The target was a DUF5615 domain-containing protein from Acidobacteriota. Its site was a largely helical surface where hydrophobic side chains lay among charged ones.

Target sequence: MKFLADEDLRRAIFDGVRRKLPNLDFIRVQDVGFRSFRDEIILQHAATAGRIVLSQDVSTMKVHAERRILTGKPMPGIVLIPDHLPVGRAIDDIVLIATVSREDEWVGRIQFLPL

Starting minibinder, 65 residues: MSKEDIKEIKELLRKFKKVPGMTRTTVIAATLAVLAKKHKTSFDRVKEFKKAAEKLFPEMFGNSQ

A model of the two together, with the target as the first chain:
Amino acid sequence: MKFLADEDLRRAIFDGVRRKLPNLDFIRVQDVGFRSFRDEIILQHAATAGRIVLSQDVSTMKVHAERRILTGKPMPGIVLIPDHLPVGRAIDDIVLIATVSREDEWVGRIQFLPL
Amino acid sequence: MSKEDIKEIKELLRKFKKVPGMTRTTVIAATLAVLAKKHKTSFDRVKEFKKAAEKLFPEMFGNSQ
């Protein structure tokens, strides 16, 4: 399983997941030169790279994801994380997804946390 | 969810609840890890197991940790 965090994902969540899964292929948009890219571009890159997108920009990212589906464009898996969800719950849910999922289950899936 | 699935979840919850120092969250996580490996199951089914385990835990052990 491969993940891409958008710029909005809290650092504590990113760091907590990497601490529990140090070998996880988990990158951030700011680390790969995608800083301040539009959600549409982030979704296109994630779909091409086979990465699940993690985002706390729940409403905006959901709208972009739904538009891609309606227009027949490639859509990655997306995990939407409400800002008020405790960091520990978000970490535990992401770790569960990463450890129990097959990649084919996530193509085009929109999943809200908590699980 | 089958009666057999519920029985298996209960057995695993009881097993891990007996381990000293394990919290509710750790008992449930251990239960899910075993079920996911044993059944090679889909993510949607793991979510079903998680919801069931979270419901069953207080019913079996009360509301305290």

All structures here were predicted, and each verdict on binding was computed from them rather than measured.

At the start, binder helix 2 set L32 against target L96 and A36 against target V100. On helix 3, binder F43 and V46 lay on the same hydrophobic surface, while D44, K47 and K50 made polar contacts with target R109, Q111 and the L115 backbone, respectively. Every swap below was in the binder.

Grafting F43->M + K50->R onto the starting design loosened its predicted grip. F43 had nestled against target I97, V100, W106 and L115, and K50 had hydrogen-bonded to the L115 backbone. The mutant could not be placed reliably, so neither swap could be singled out, and the start remained the running best.

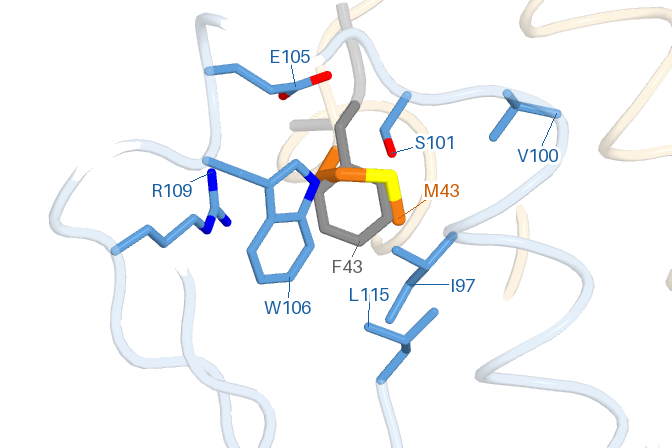
Binder F43->M, old side chain gray and new orange, with target residues including I97, V100, W106 and L115 in blue. Dashes in these pictures mark polar contacts in a single prediction; only those that persist from model to model count as bonds in the text.

The computed guess was that T41->M strengthened binding greatly, and this mutant became the running best. In the binder's loop, threonine had grazed target V100 and R102, whereas methionine only brushed R102. Nearby, binder F43 gained packing against target R109, so the benefit may have been indirect.

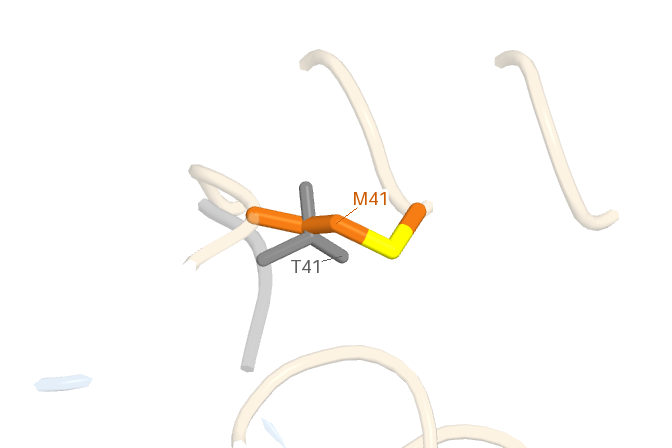
Binder T41->M, with no target residue near enough to draw.

Modeled next was T26->E + A29->V, which appeared to leave binding about the same and was not kept. On helix 2, E26 turned a faint contact with target K20 into a salt bridge, and position 29 moved its packing from target T99 to L96. Binder F43 lost target R109, possibly offsetting any gain.

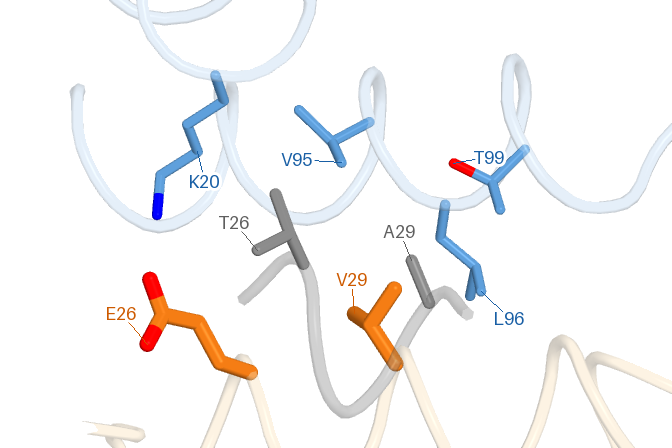
Binder T26->E + A29->V, with target K20, V95, L96 and T99.

Once R24->Y + D44->Y was made, the binder was expected to grip far more loosely than the running best. R24, on helix 2, had lacked a steady partner, while D44 had formed a salt bridge with target R109. Losing that charge pair was a plausible cause, but the swaps came together and gave no trustworthy arrangement to inspect.

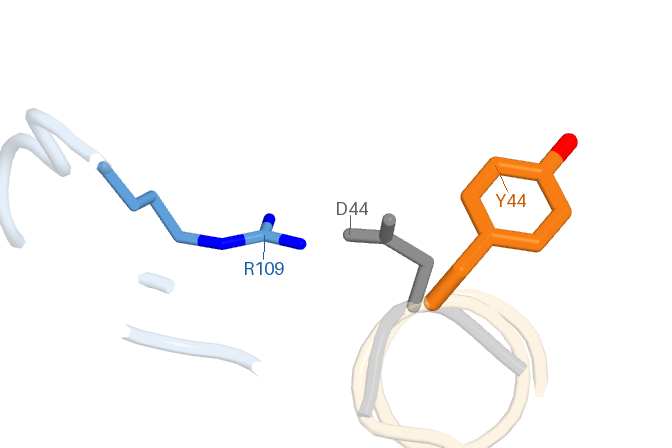
Binder D44->Y, with target R109.

Adding A30->P to the running best weakened its predicted hold. A light touch on target T99 disappeared, and binder T25 stopped resting on target D92, although binder E54 gained a salt bridge with target R89. Proline lacks the backbone hydrogen-bond donor that a helix uses, so it may have distorted helix 2.

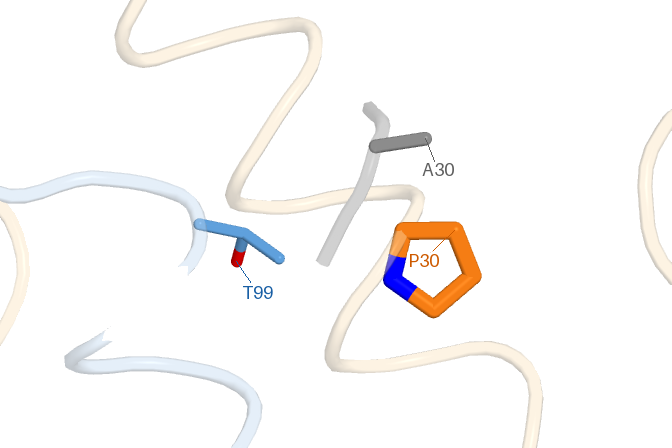
Binder A30->P, with target T99.

The prediction for T26->D was essentially unchanged binding, and the swap was dropped. Threonine had skimmed target K20, whereas aspartate found no lasting partner, and binder F43 lost its contact with target R109. Aspartate carries the same charge as glutamate but was perhaps too short to reach the lysine.

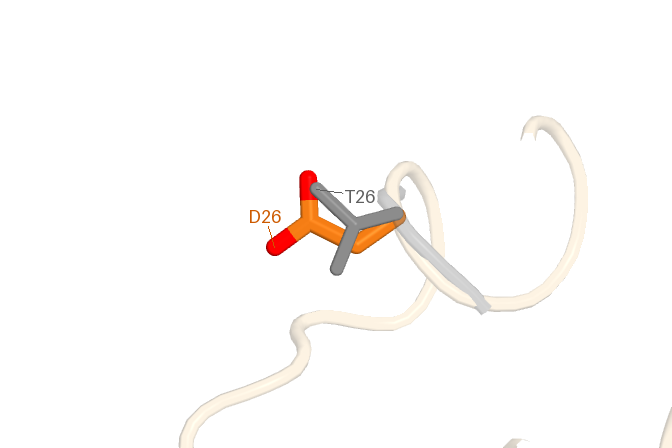
Binder T26->D, with the old binder laid onto the new pose and no target residue near enough to draw.

When T25->G + T26->E was modeled, it appeared to enhance binding, and both swaps joined M41 in the running best. T25, on helix 2, had leaned on target K20, D92 and V95 and hydrogen-bonded to D92, while glycine merely grazed D92. E26 again paired with target K20. Removing the threonine side chain may have made room for a better charge pair, though neither swap was tried alone.

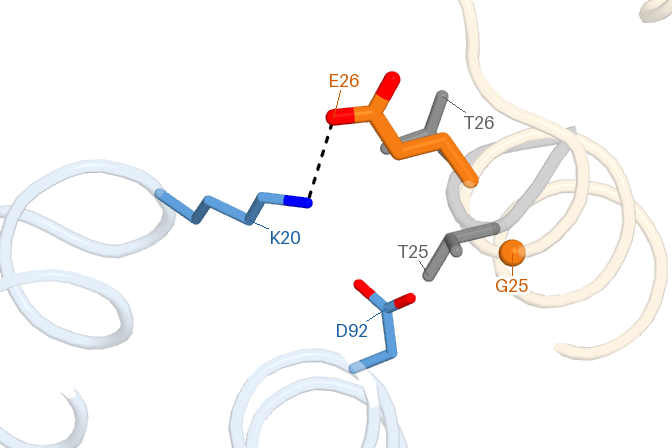
Binder T25->G + T26->E, with target K20 and D92 and the old binder laid onto the new pose.

With E26->Y in place, the binder was predicted to hold far more loosely than the running best. The salt bridge to target K20 vanished, and tyrosine made no stable contact in exchange. This single swap suggested that the acidic side chain mattered in the G25 background.

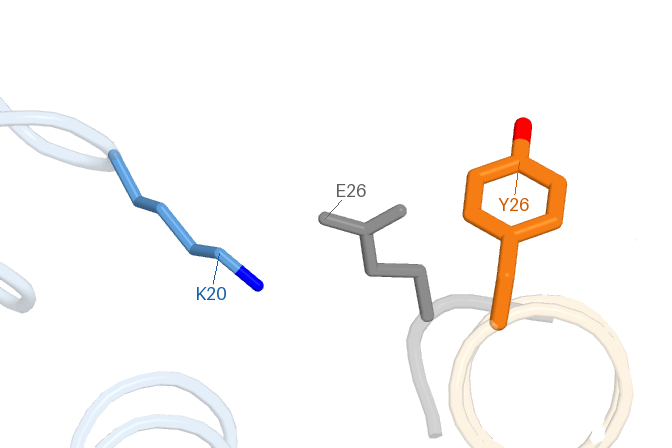
Binder E26->Y, with target K20.

Grafting A36->Y onto the running best loosened its modeled grip. Tyrosine kept alanine's contact with target V100 and added S101, which binder F43 also reached. However, binder E26 lost target K20, V46 lost target L96, and K50 lost its hydrogen bond to target L115. The bulky ring probably shifted the binder on the site.

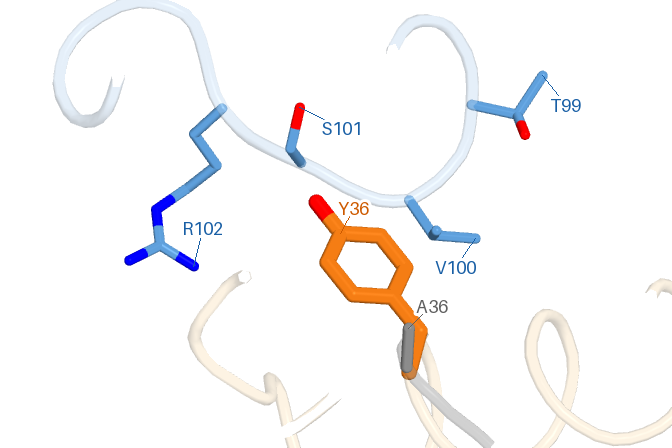
Binder A36->Y, with target T99, V100, S101 and R102.

The computed guess was that D44->H weakened binding sharply. Histidine gave up the salt bridge with target R109 without finding another partner, and binder K50 came away from target L96. Together with the earlier mutant carrying tyrosine here, this pointed to a need for negative charge opposite the arginine.

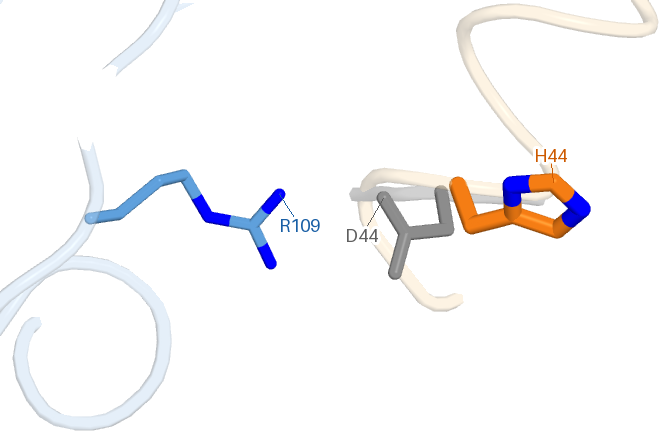
Binder D44->H, with target R109.

Modeled on its own, A29->V appeared to enhance binding greatly, and it entered the running best. Alanine had only just reached target L96, whereas valine settled against both D92 and L96, plausibly filling a gap with its branched side chain. The same swap had made little difference when paired with T26->E while T25 was present, so its value seemed to depend on G25, one helical turn away.

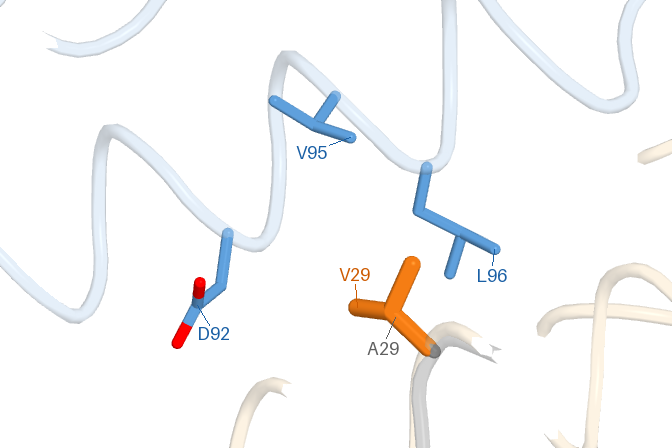
Binder A29->V, with target D92, V95 and L96.

Once E26->Y + F43->L was made, the expected grip was looser than that of the running best. This time tyrosine lay against target K20 and V95, but the salt bridge was gone. Leucine kept the backbone hydrogen bond to target E105 and the packing on W106 and R109, yet lost I97 and L115, which the larger ring had reached. Either swap could have contributed.

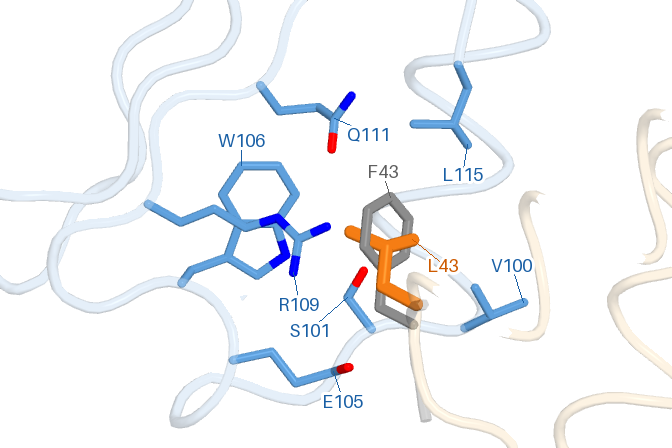
Binder F43->L, with target residues including E105, W106, R109 and L115.

Putting A33->L + M41->S into the running best weakened its predicted hold. On helix 2, leucine pressed on target T99 where alanine had skimmed T99 and V100, and in the loop serine lost methionine's faint contact with target R102. Binder V29 and K50 both lost target L96. Crowding at position 33 or an altered loop might have been responsible.

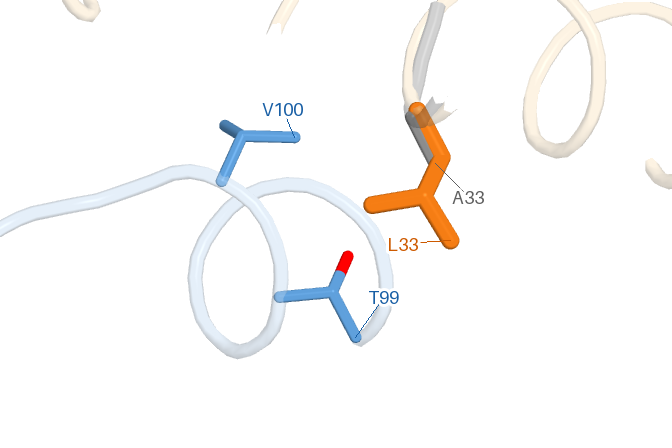
Binder A33->L, with target T99 and V100.

The prediction for E26->H was weaker binding. Histidine still met target K20, through packing and a hydrogen bond, but formed no salt bridge. A mostly neutral polar side chain was apparently an incomplete substitute for glutamate.

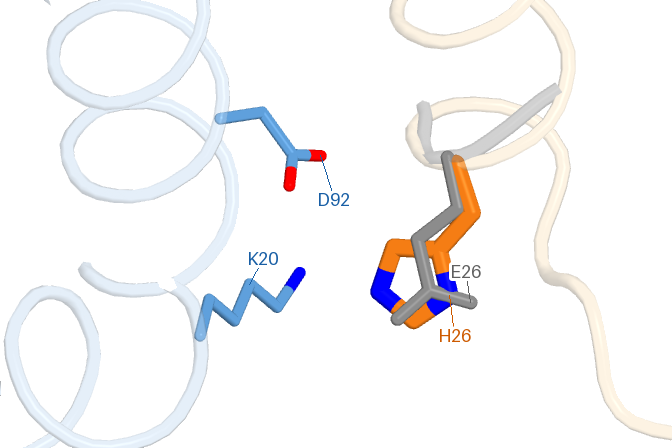
Binder E26->H, with target K20 and D92.

When G25->Y was modeled, it appeared to impair binding severely. Where glycine had brushed target D92, tyrosine lay against R89 and D92 and hydrogen-bonded to R89. Meanwhile, binder F43 traded target R109 for V100. The added local contacts did not explain the decline, though the ring may have pushed the binder into a poorer fit.

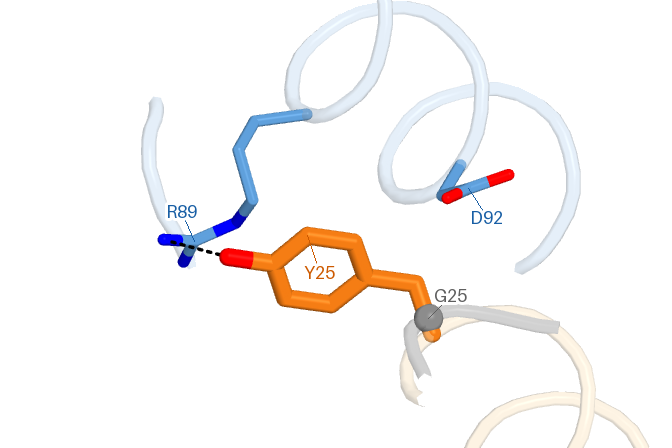
Binder G25->Y, with target R89 and D92.

With M41->L + P58->K in place, the binder was expected to grip about as tightly as the running best, and the pair was not kept. Leucine lost the light touch on target R102, position 58 on helix 3 had no steady partner before or after, and binder K50 lost target L96. Leucine thus seemed tolerable in the loop, at least alongside K58.

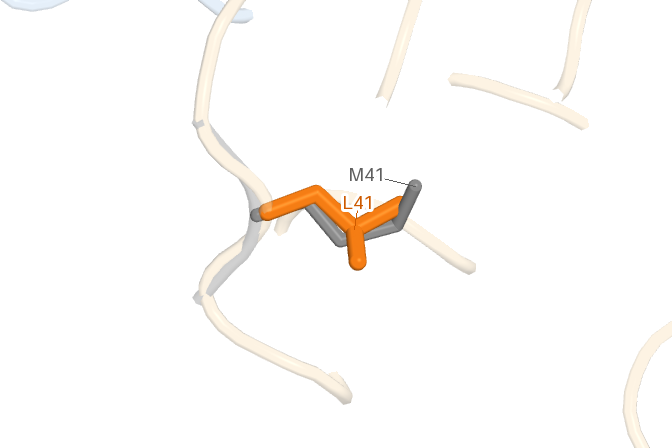
Binder M41->L, with no target residue near enough to draw.

The best design of the series carried T25->G + T26->E + A29->V + T41->M. It was predicted to bind far better than the start, with a confidently modeled interface.

Final sequence: MSKEDIKEIKELLRKFKKVPGMTRGEVIVATLAVLAKKHKMSFDRVKEFKKAAEKLFPEMFGNSQ

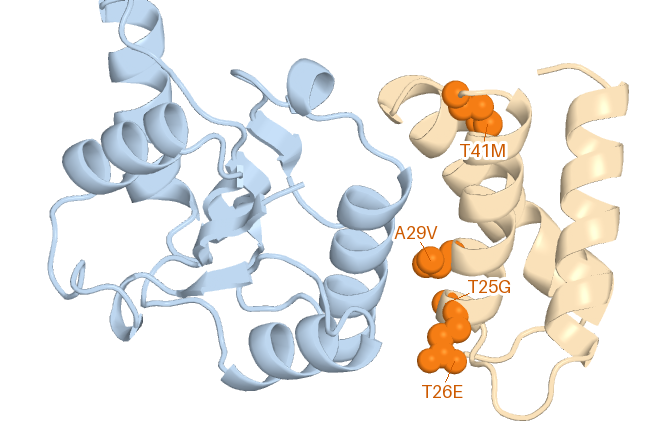
The whole final complex, target pale blue and binder pale orange, with side chains that differ from the start as orange spheres.

Overall, the predictions favored a hydrophobic center flanked by charge pairs. Binder V29, L32, A36 and V46 covered target L96 and V100, while the aromatic F43 reached target I97, W106, R109 and L115, although F43 was only ever replaced alongside another swap. The clearest polar preferences were glutamate at binder position 26 for target K20 and aspartate at 44 for target R109. Binder K47 and K50 added hydrogen bonds to target Q111 and L115, and K50 a salt bridge to target D93, but neither was tested alone.

The predictions also favored glycine at 25 together with valine at 29, a small side chain at 36, and methionine or perhaps leucine at 41. They disfavored removing either acid, putting proline at 30 within helix 2, and placing a bulky ring at 25 or 36, even where it made new contacts.